The target is prephenate dehydrogenase from Gammaproteobacteria.

Target sequence: MNDTQRQTVLAHLRDSLKAAYQQALDADTRLDALASENLAQFESVLKTGSGFTVEAVRFKPYVEELGQDLVALEASEAFAADLEPLARKLALLLQTLARFKATA

Starting nanobody, numbered sequentially along the chain: QLQLVETGGGLVKPGGSLRLSCVVSGFSVSKYEMAWVRQAPGKELEWVSSILSRINAEYYEDSVKGRFTISTDNAKNTLYLQMSSLKPEDTAVYYCARIENDYDSPRGYYIHWGQGTQVTVSS

The two are predicted to dock like this:
């Protein structure tokens, strides 16, 4: 992968993470409201085996982990190898956020 | 010592503009999620805007979208809130905040606060 291709991928990931940050904060506000009304279940928002190190009952911590992963990817000497798990985790988070928005 | 100092508040007419500044010492604004929160008289705290500098991500609550802009100047270790098209309902004490993750809490974070700066929007 040449440098132009890497910068394009990084820009796309950064844009997706910006969207995820917005969606996570909106979702977490909804979860806070549900919790205050005793309508929410307090389980991790992503299943065990998701590839994330964090296990949290809110979405924002998962975006922060991906932010750290992106910084590490930018400095990585093994770009393709480090890209794959980040992209998989990001796709899963975005899918989960979309599902939450549709059903909450 | 961790210190957040807000300035730039004042009295302004509806439709006016202000720029709030928060000078930070004891940590880098670029390494933490930073936020502006506000409290109007008799009301609970409201999350206004936040920035996660690692990924240049910004958040705005709906009532300020398009009117407020959050930013940082990392060289000056300073957080800003540019406010325009100000309305009387924007009247509040505005606080600069560092958000620290606390994954064991229901919200997932802990807030370090400044002293606040008063913004009053009135004829």
């Amino acid at each position: 992968m040449n440098d132009t291709q890497r910068q394009t991928v990084l820009a796309h990931l950064r844009d997706s993470l910006k969207a995820a940050y917005q969606q996570a904060l909106d979702a977490d506000t909804r979860l806070d409201a549900l919790a205050s009304e005793n309508l929410a279940q307090f389980e991790s928002v992503l299943k065990t085996g998701s590839g994330f190190t964090v296990e949290a009952v809110r979405f924002k911590p998962y975006v922060e982990e991906l932010g750290q992963d992106l910084v590490a990817l930018e400095a990585s000497e093994a770009f393709a190898a480090d890209l794959e798990p980040l992209a998989r985790k990001l796709a899963l988070l975005l899918q989960t956020l979309a599902r939450f928005k549709a059903t909450a | 010592q961790l210190q957040l100092v807000e300035t730039g508040g004042g009295l302004v007419k509806p439709g006016g503009s202000l720029r709030l500044s928060c000078v930070v010492s004891g940590f880098s604004v670029s390494k933490y999620e930073m936020a502006w929160v506000r409290q109007a008289p008799g009301k609970e705290l409201e999350w206004v805007s936040s920035i996660l500098s690692r990924i240049n991500a910004e958040y705005y609550e709906d009532s300020v979208k398009g009117r407020f802009t959050i930013s940082t100047d990392n060289a000056k270790n300073t957080l800003y809130l540019q406010m325009s098209s100000l309305k009387p309902e924007d009247t509040a004490v505005y606080y600069c905040a560092r958000i620290e993750n606390d994954y064991d809490s229901p919200r997932g974070y802990y807030i370090h606060w400044g002293q606040g700066t008063q913004v009053t929007v009135s004829s």

All structures and outcomes described here are computed predictions, with no experimental measurements behind them.

## Round 1: E58V

E58V, in CDR2, is predicted to weaken binding sharply. The nanobody's Glu58 only grazes the target's Tyr21 and Gln22, yet with valine the complex cannot be modelled reliably. Such light contacts do not explain so large a loss. The starting design remains the parent, the best design so far and the basis for the next substitution.

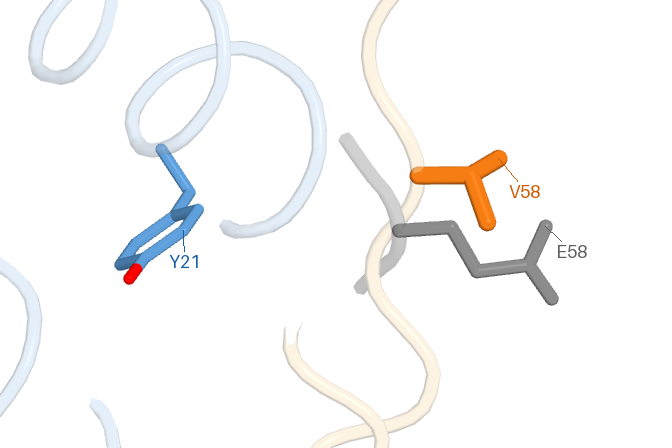
E58V beside target Tyr21, with the old side chain in gray, the new one in orange and the target in blue. Each close-up shows one of several predicted models, with close polar atoms joined by dashes; only those that persist from model to model count as bonds in the text.

## Round 2: R107S

With R107S in CDR3, predicted binding is reduced. Arg107 makes only marginal contact with the target's Asp32 and Arg58, and the serine variant has no dependable placement. A long, positive side chain may offer an attraction to Asp32 that a short, neutral one cannot.

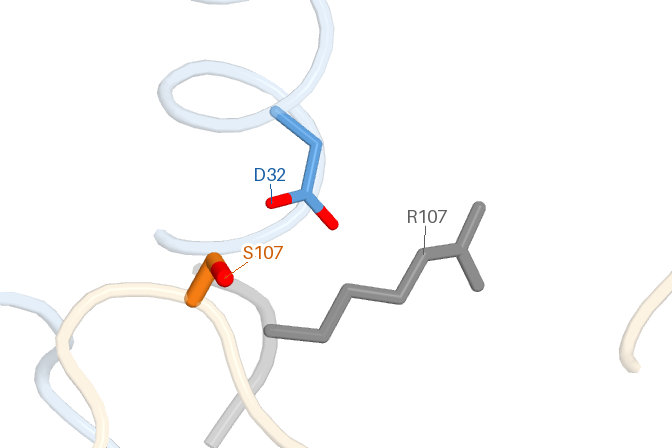
R107S near target Asp32, with the variant overlaid on the parent's pose.

## Round 3: I55F

The CDR2 variant I55F is expected to be a much weaker binder. Ile55 rests against Leu17 and Gly67 on the target's helices, while phenylalanine leaves the binding mode uncertain. Glycine lets a neighbor come very close to the backbone, so this spot may fit isoleucine but be too tight for a rigid ring.

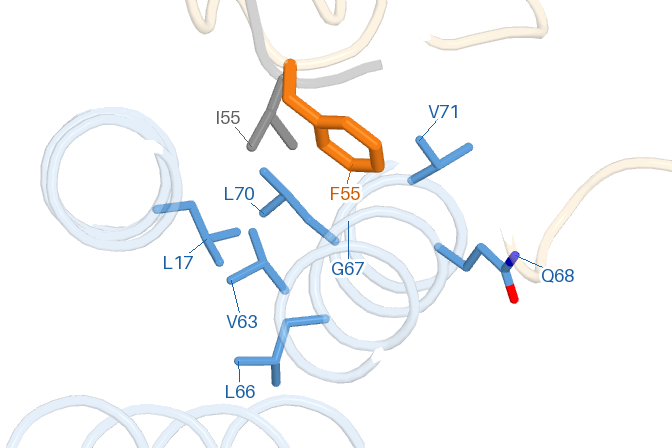
I55F overlaid on the parent's pose, among target residues including Leu17, Gly67 and Leu70.

## Round 4: L52F

L52F, also in CDR2, is predicted to destabilize the complex greatly. Leu52 lies against the target's Tyr21, and no convincing arrangement emerges with phenylalanine. Both side chains are hydrophobic, which suggests that size or shape is the problem.

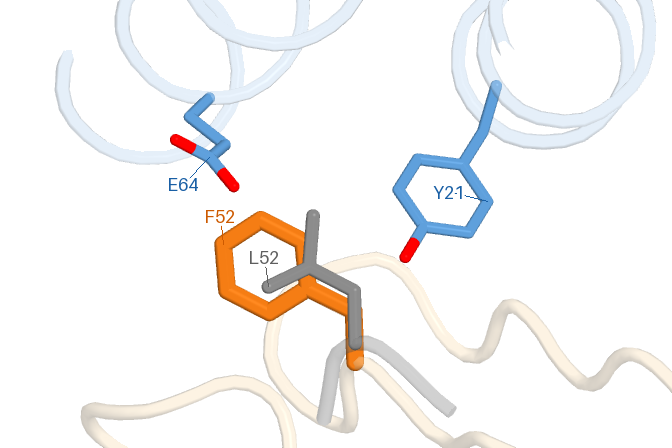
L52F with target Tyr21 and Glu64.

## Round 5: Y59N

Y59N is predicted to weaken binding. In CDR2, Tyr59 spreads across the target's Tyr21, Gln22, Leu25 and Asp26, and hydrogen-bonds to that aspartate. The variant cannot be placed with confidence. Asparagine can form hydrogen bonds too, but it is probably too small to cover this stretch of helix.

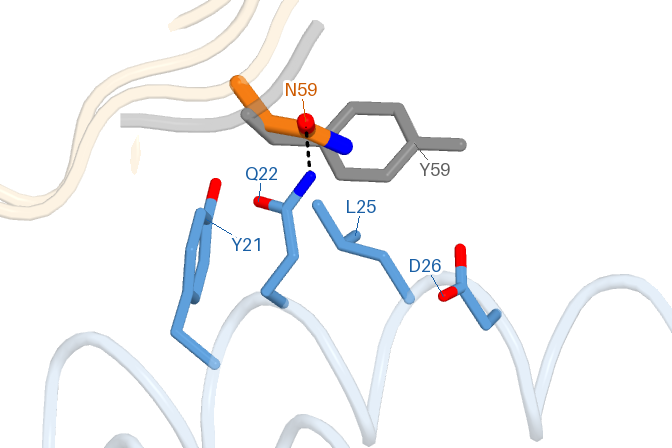
Y59N with target Tyr21, Gln22, Leu25 and Asp26.

## Round 6: S50D

The S50D variant is expected to be a weaker binder. Ser50 of CDR2 hydrogen-bonds to the target's Tyr21, whereas aspartate yields no well-defined complex. The target's Lys60 is nearby, but a larger, charged group is costly to strip of water and may fit poorly where a small hydroxyl sits.

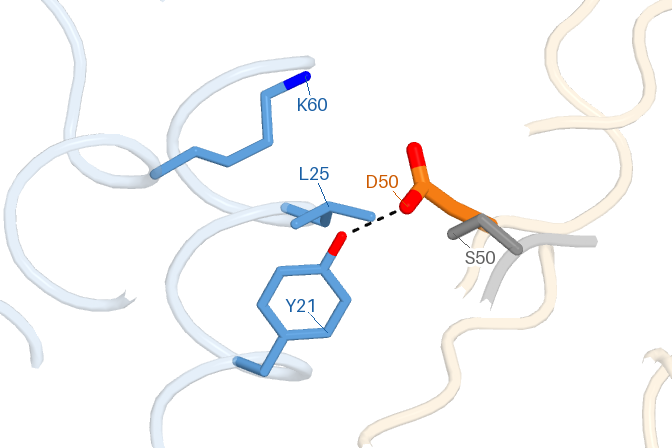
S50D with target Tyr21, Leu25 and Lys60.

## Round 7: N56D

N56D is predicted to strengthen binding. This CDR2 position only brushes the target's Lys18, both before and after the substitution. Aspartate keeps roughly the shape of asparagine and adds a negative charge, so attraction to the lysine is a plausible reason, although no salt bridge appears. This variant becomes the parent.

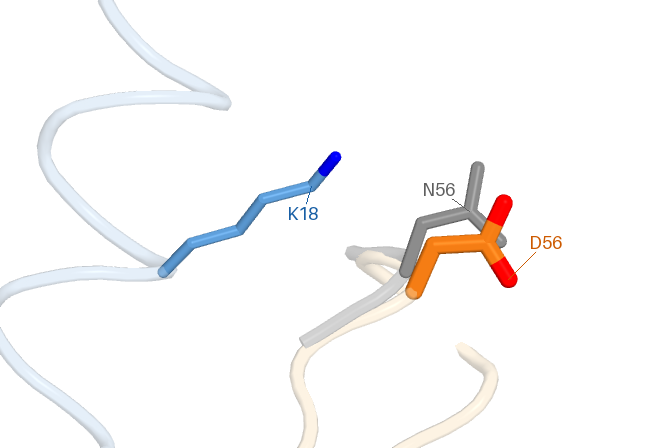
N56D beside target Lys18.

## Round 8: L52N

With L52N, predicted binding is greatly reduced. In the current parent, Leu52 touches both Tyr21 and Glu64 of the target, and with asparagine the nanobody finds no reliable position. Asparagine is close to leucine in size but polar. Taken with L52F, this suggests that the site needs both a nonpolar surface and moderate bulk.

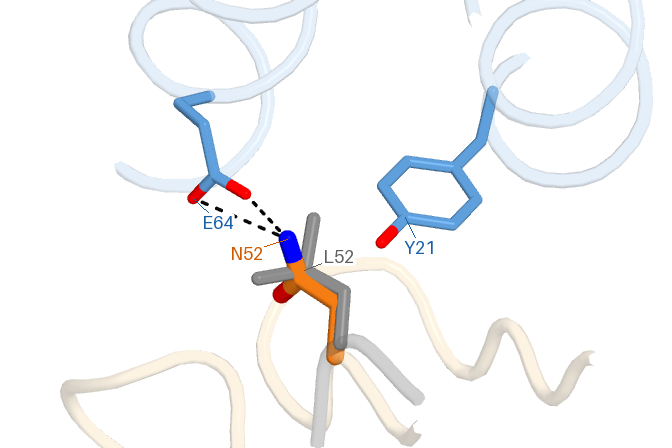
L52N with target Tyr21 and Glu64.

## Round 9: Y110K

Y110K, in CDR3, is predicted to stabilize the complex substantially. Neither tyrosine nor lysine keeps a steady contact with the target, and the differences appear elsewhere. The nanobody's Trp47 now meets target Lys60, its Tyr60 gains a backbone hydrogen bond to target Gln22, and its Pro106 pairs backbone to backbone with target Val57. Meanwhile, its Leu52 and Tyr103 lose contact with target Glu64 and Pro61, respectively.

The effect is probably indirect, perhaps a change in how CDR3 settles. The new parent carries N56D+Y110K.

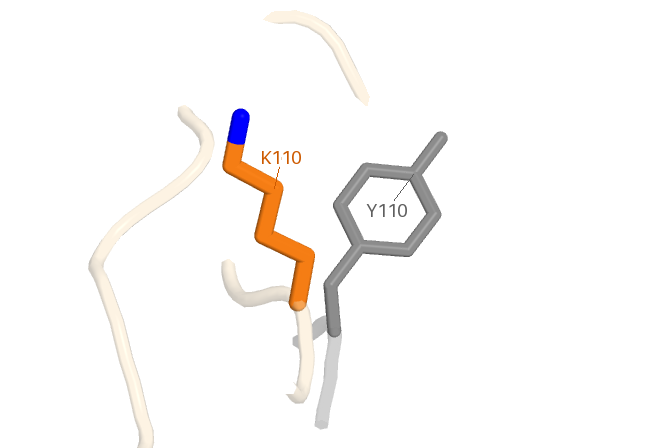
Y110K, with no target residue close enough to draw.

## Round 10: E58L

The E58L variant is expected to be a stronger binder. Like glutamate before it, leucine only skims the target's Tyr21 and Gln22, so the contacts offer no clear reason. Simply removing the charge is not a sufficient explanation, since valine does that too in round 1. The difference could lie in side-chain shape or in the changed parent. E58L is carried forward with N56D+Y110K.

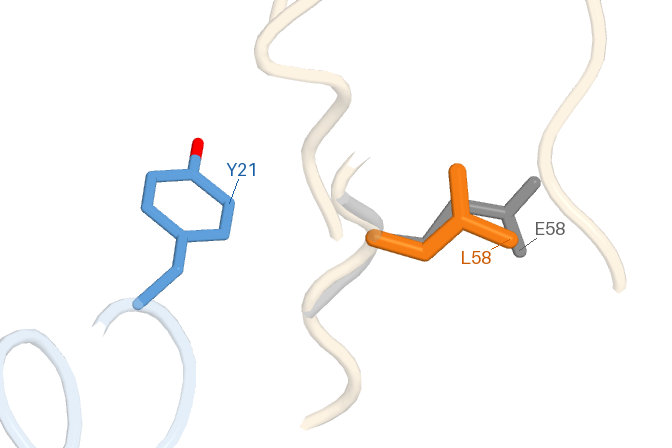
E58L beside target Tyr21.

## Round 11: I55Q

I55Q is predicted to weaken binding severely. The parent's Ile55 still nestles against the target's Leu17 and Gly67, but the glutamine variant has no trustworthy docked structure. Its amide would likely give up contact with water and gain little from this nonpolar patch.

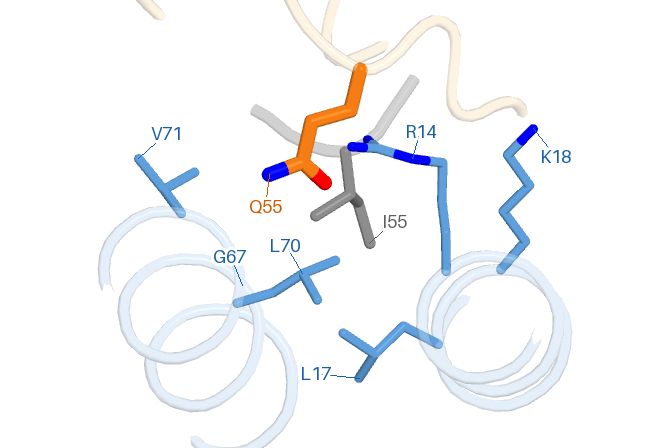
I55Q overlaid on the parent's pose, near target residues including Leu17, Lys18 and Gly67.

## Round 12: E33D

E33D, in CDR1, is predicted to destabilize the complex markedly. Glu33 lies against the target's Tyr21 and Lys60, forming a hydrogen bond with the first and a salt bridge with the second. Aspartate keeps the salt bridge, loses the other contacts and sits near the like charge of target Glu64.

The nanobody also shifts. Its Ser50 loses the hydrogen bond to target Tyr21, and its Trp47 and Arg54 part from target Lys60 and Val71. New contacts from nanobody Ile55, Asn101 and Tyr109 to target Leu70, Glu64 and Asp28, respectively, apparently do not compensate. With the charge unchanged, glutamate's extra reach seems to be what matters.

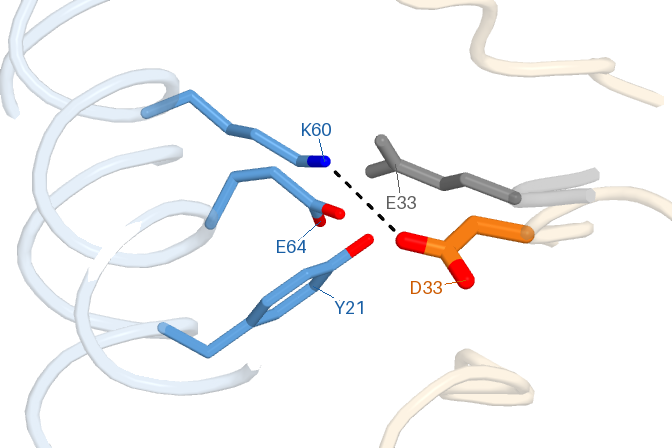
E33D with target Tyr21, Lys60 and Glu64.

## Round 13: I55N

Predicted binding is sharply reduced by I55N. Isoleucine's fit against the target's Leu17 and Gly67 gives way to an unresolved binding mode. With two amides and an aromatic ring all faring badly, this position appears to favor a compact aliphatic side chain.

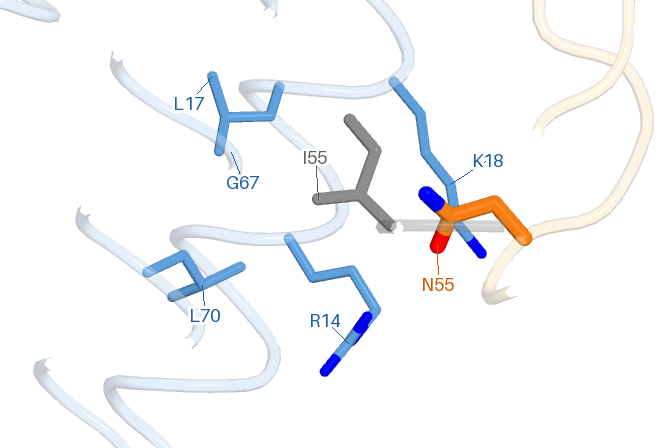
I55N overlaid on the parent's pose, near target residues including Arg14, Leu17 and Gly67.

## Round 14: Y59M

The Y59M variant is expected to be a far weaker binder. Methionine still reaches the target's Gln22 and Leu25, but loses tyrosine's contact with Tyr21 and its hydrogen bond to Asp26. Elsewhere, nanobody Trp47 comes away from target Leu25 and Lys60. Nanobody Arg54 trades contact with target Gln68 for a backbone hydrogen bond to Arg14, and nanobody Asn101 engages target Pro61.

Together with Y59N, this suggests that the site wants both a broad ring and a polar tip.

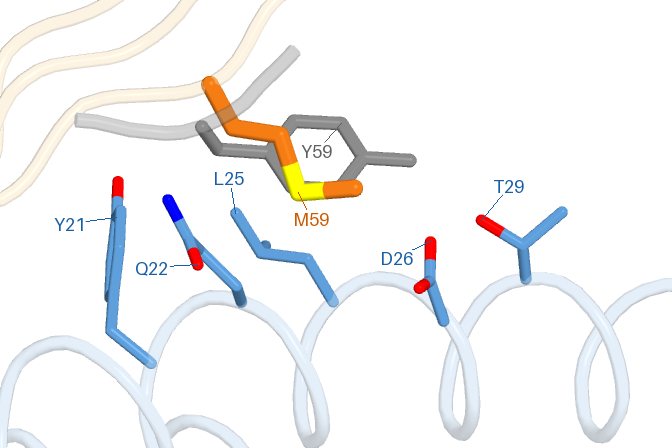
Y59M with target Tyr21, Gln22, Leu25, Asp26 and Thr29.

## Round 15: P106Y

P106Y, in CDR3, is predicted to weaken binding. Both residues sit against the target's Val57 and make the same backbone hydrogen bond with it, so the contacts do not account for the loss. Proline restricts the backbone and may help hold the loop in a suitable shape.

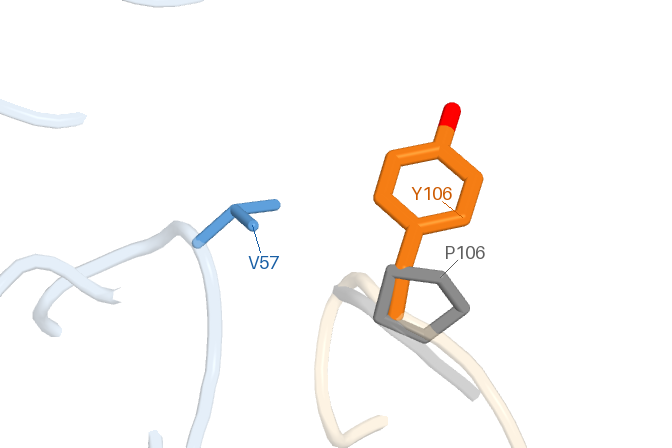
P106Y beside target Val57.

## Round 16: Y103V

With Y103V, predicted binding is essentially unchanged. Tyr103 in CDR3 leans on the target's Val54, while valine makes no lasting contact, which suggests that this interaction contributes little. The parent is kept.

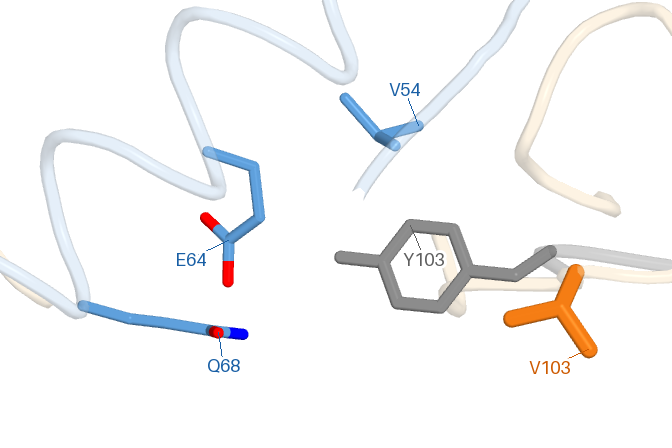
Y103V with target Val54, Glu64 and Gln68.

## The best design and what the target wants

The best design of the series is N56D+E58L+Y110K. It has a confidently modelled interface and is predicted to bind much more strongly than the starting nanobody.

Final sequence: QLQLVETGGGLVKPGGSLRLSCVVSGFSVSKYEMAWVRQAPGKELEWVSSILSRIDALYYEDSVKGRFTISTDNAKNTLYLQMSSLKPEDTAVYYCARIENDYDSPRGYKIHWGQGTQVTVSS

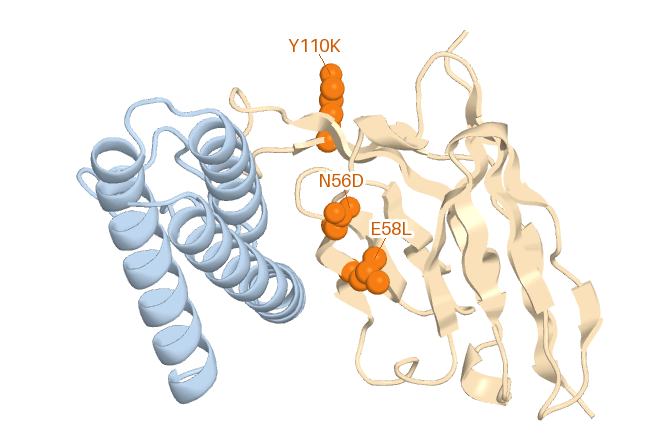
The whole final complex, with the target in pale blue, the nanobody in pale orange and the side chains of N56D+E58L+Y110K as orange spheres.

The predictions favor a binder that closely surrounds the target's Tyr21. On this nanobody, that means a glutamate at 33 long enough to reach both Tyr21 and target Lys60, a small hydroxyl at 50, a medium-sized hydrophobic residue at 52, and a tyrosine at 59 that also hydrogen-bonds to target Asp26. Isoleucine at 55 covers the neighboring patch formed by target Leu17 and Gly67.

In CDR3, the predictions favor proline at 106 against target Val57, and arginine at 107, which forms a salt bridge with target Asp32 in the final model. Position 103 tolerates valine. The predicted gains come from residues with little or no direct contact: aspartate at 56, leucine at 58 and lysine at 110.

The changes to avoid are aromatic rings or polar amides at 52 and 55, aspartate at 33 or 50, loss of the tyrosine at 59 and, at least in the starting background, valine at 58. For this target, the predictions favor preserving the closely fitted center of the interface and varying the positions around it.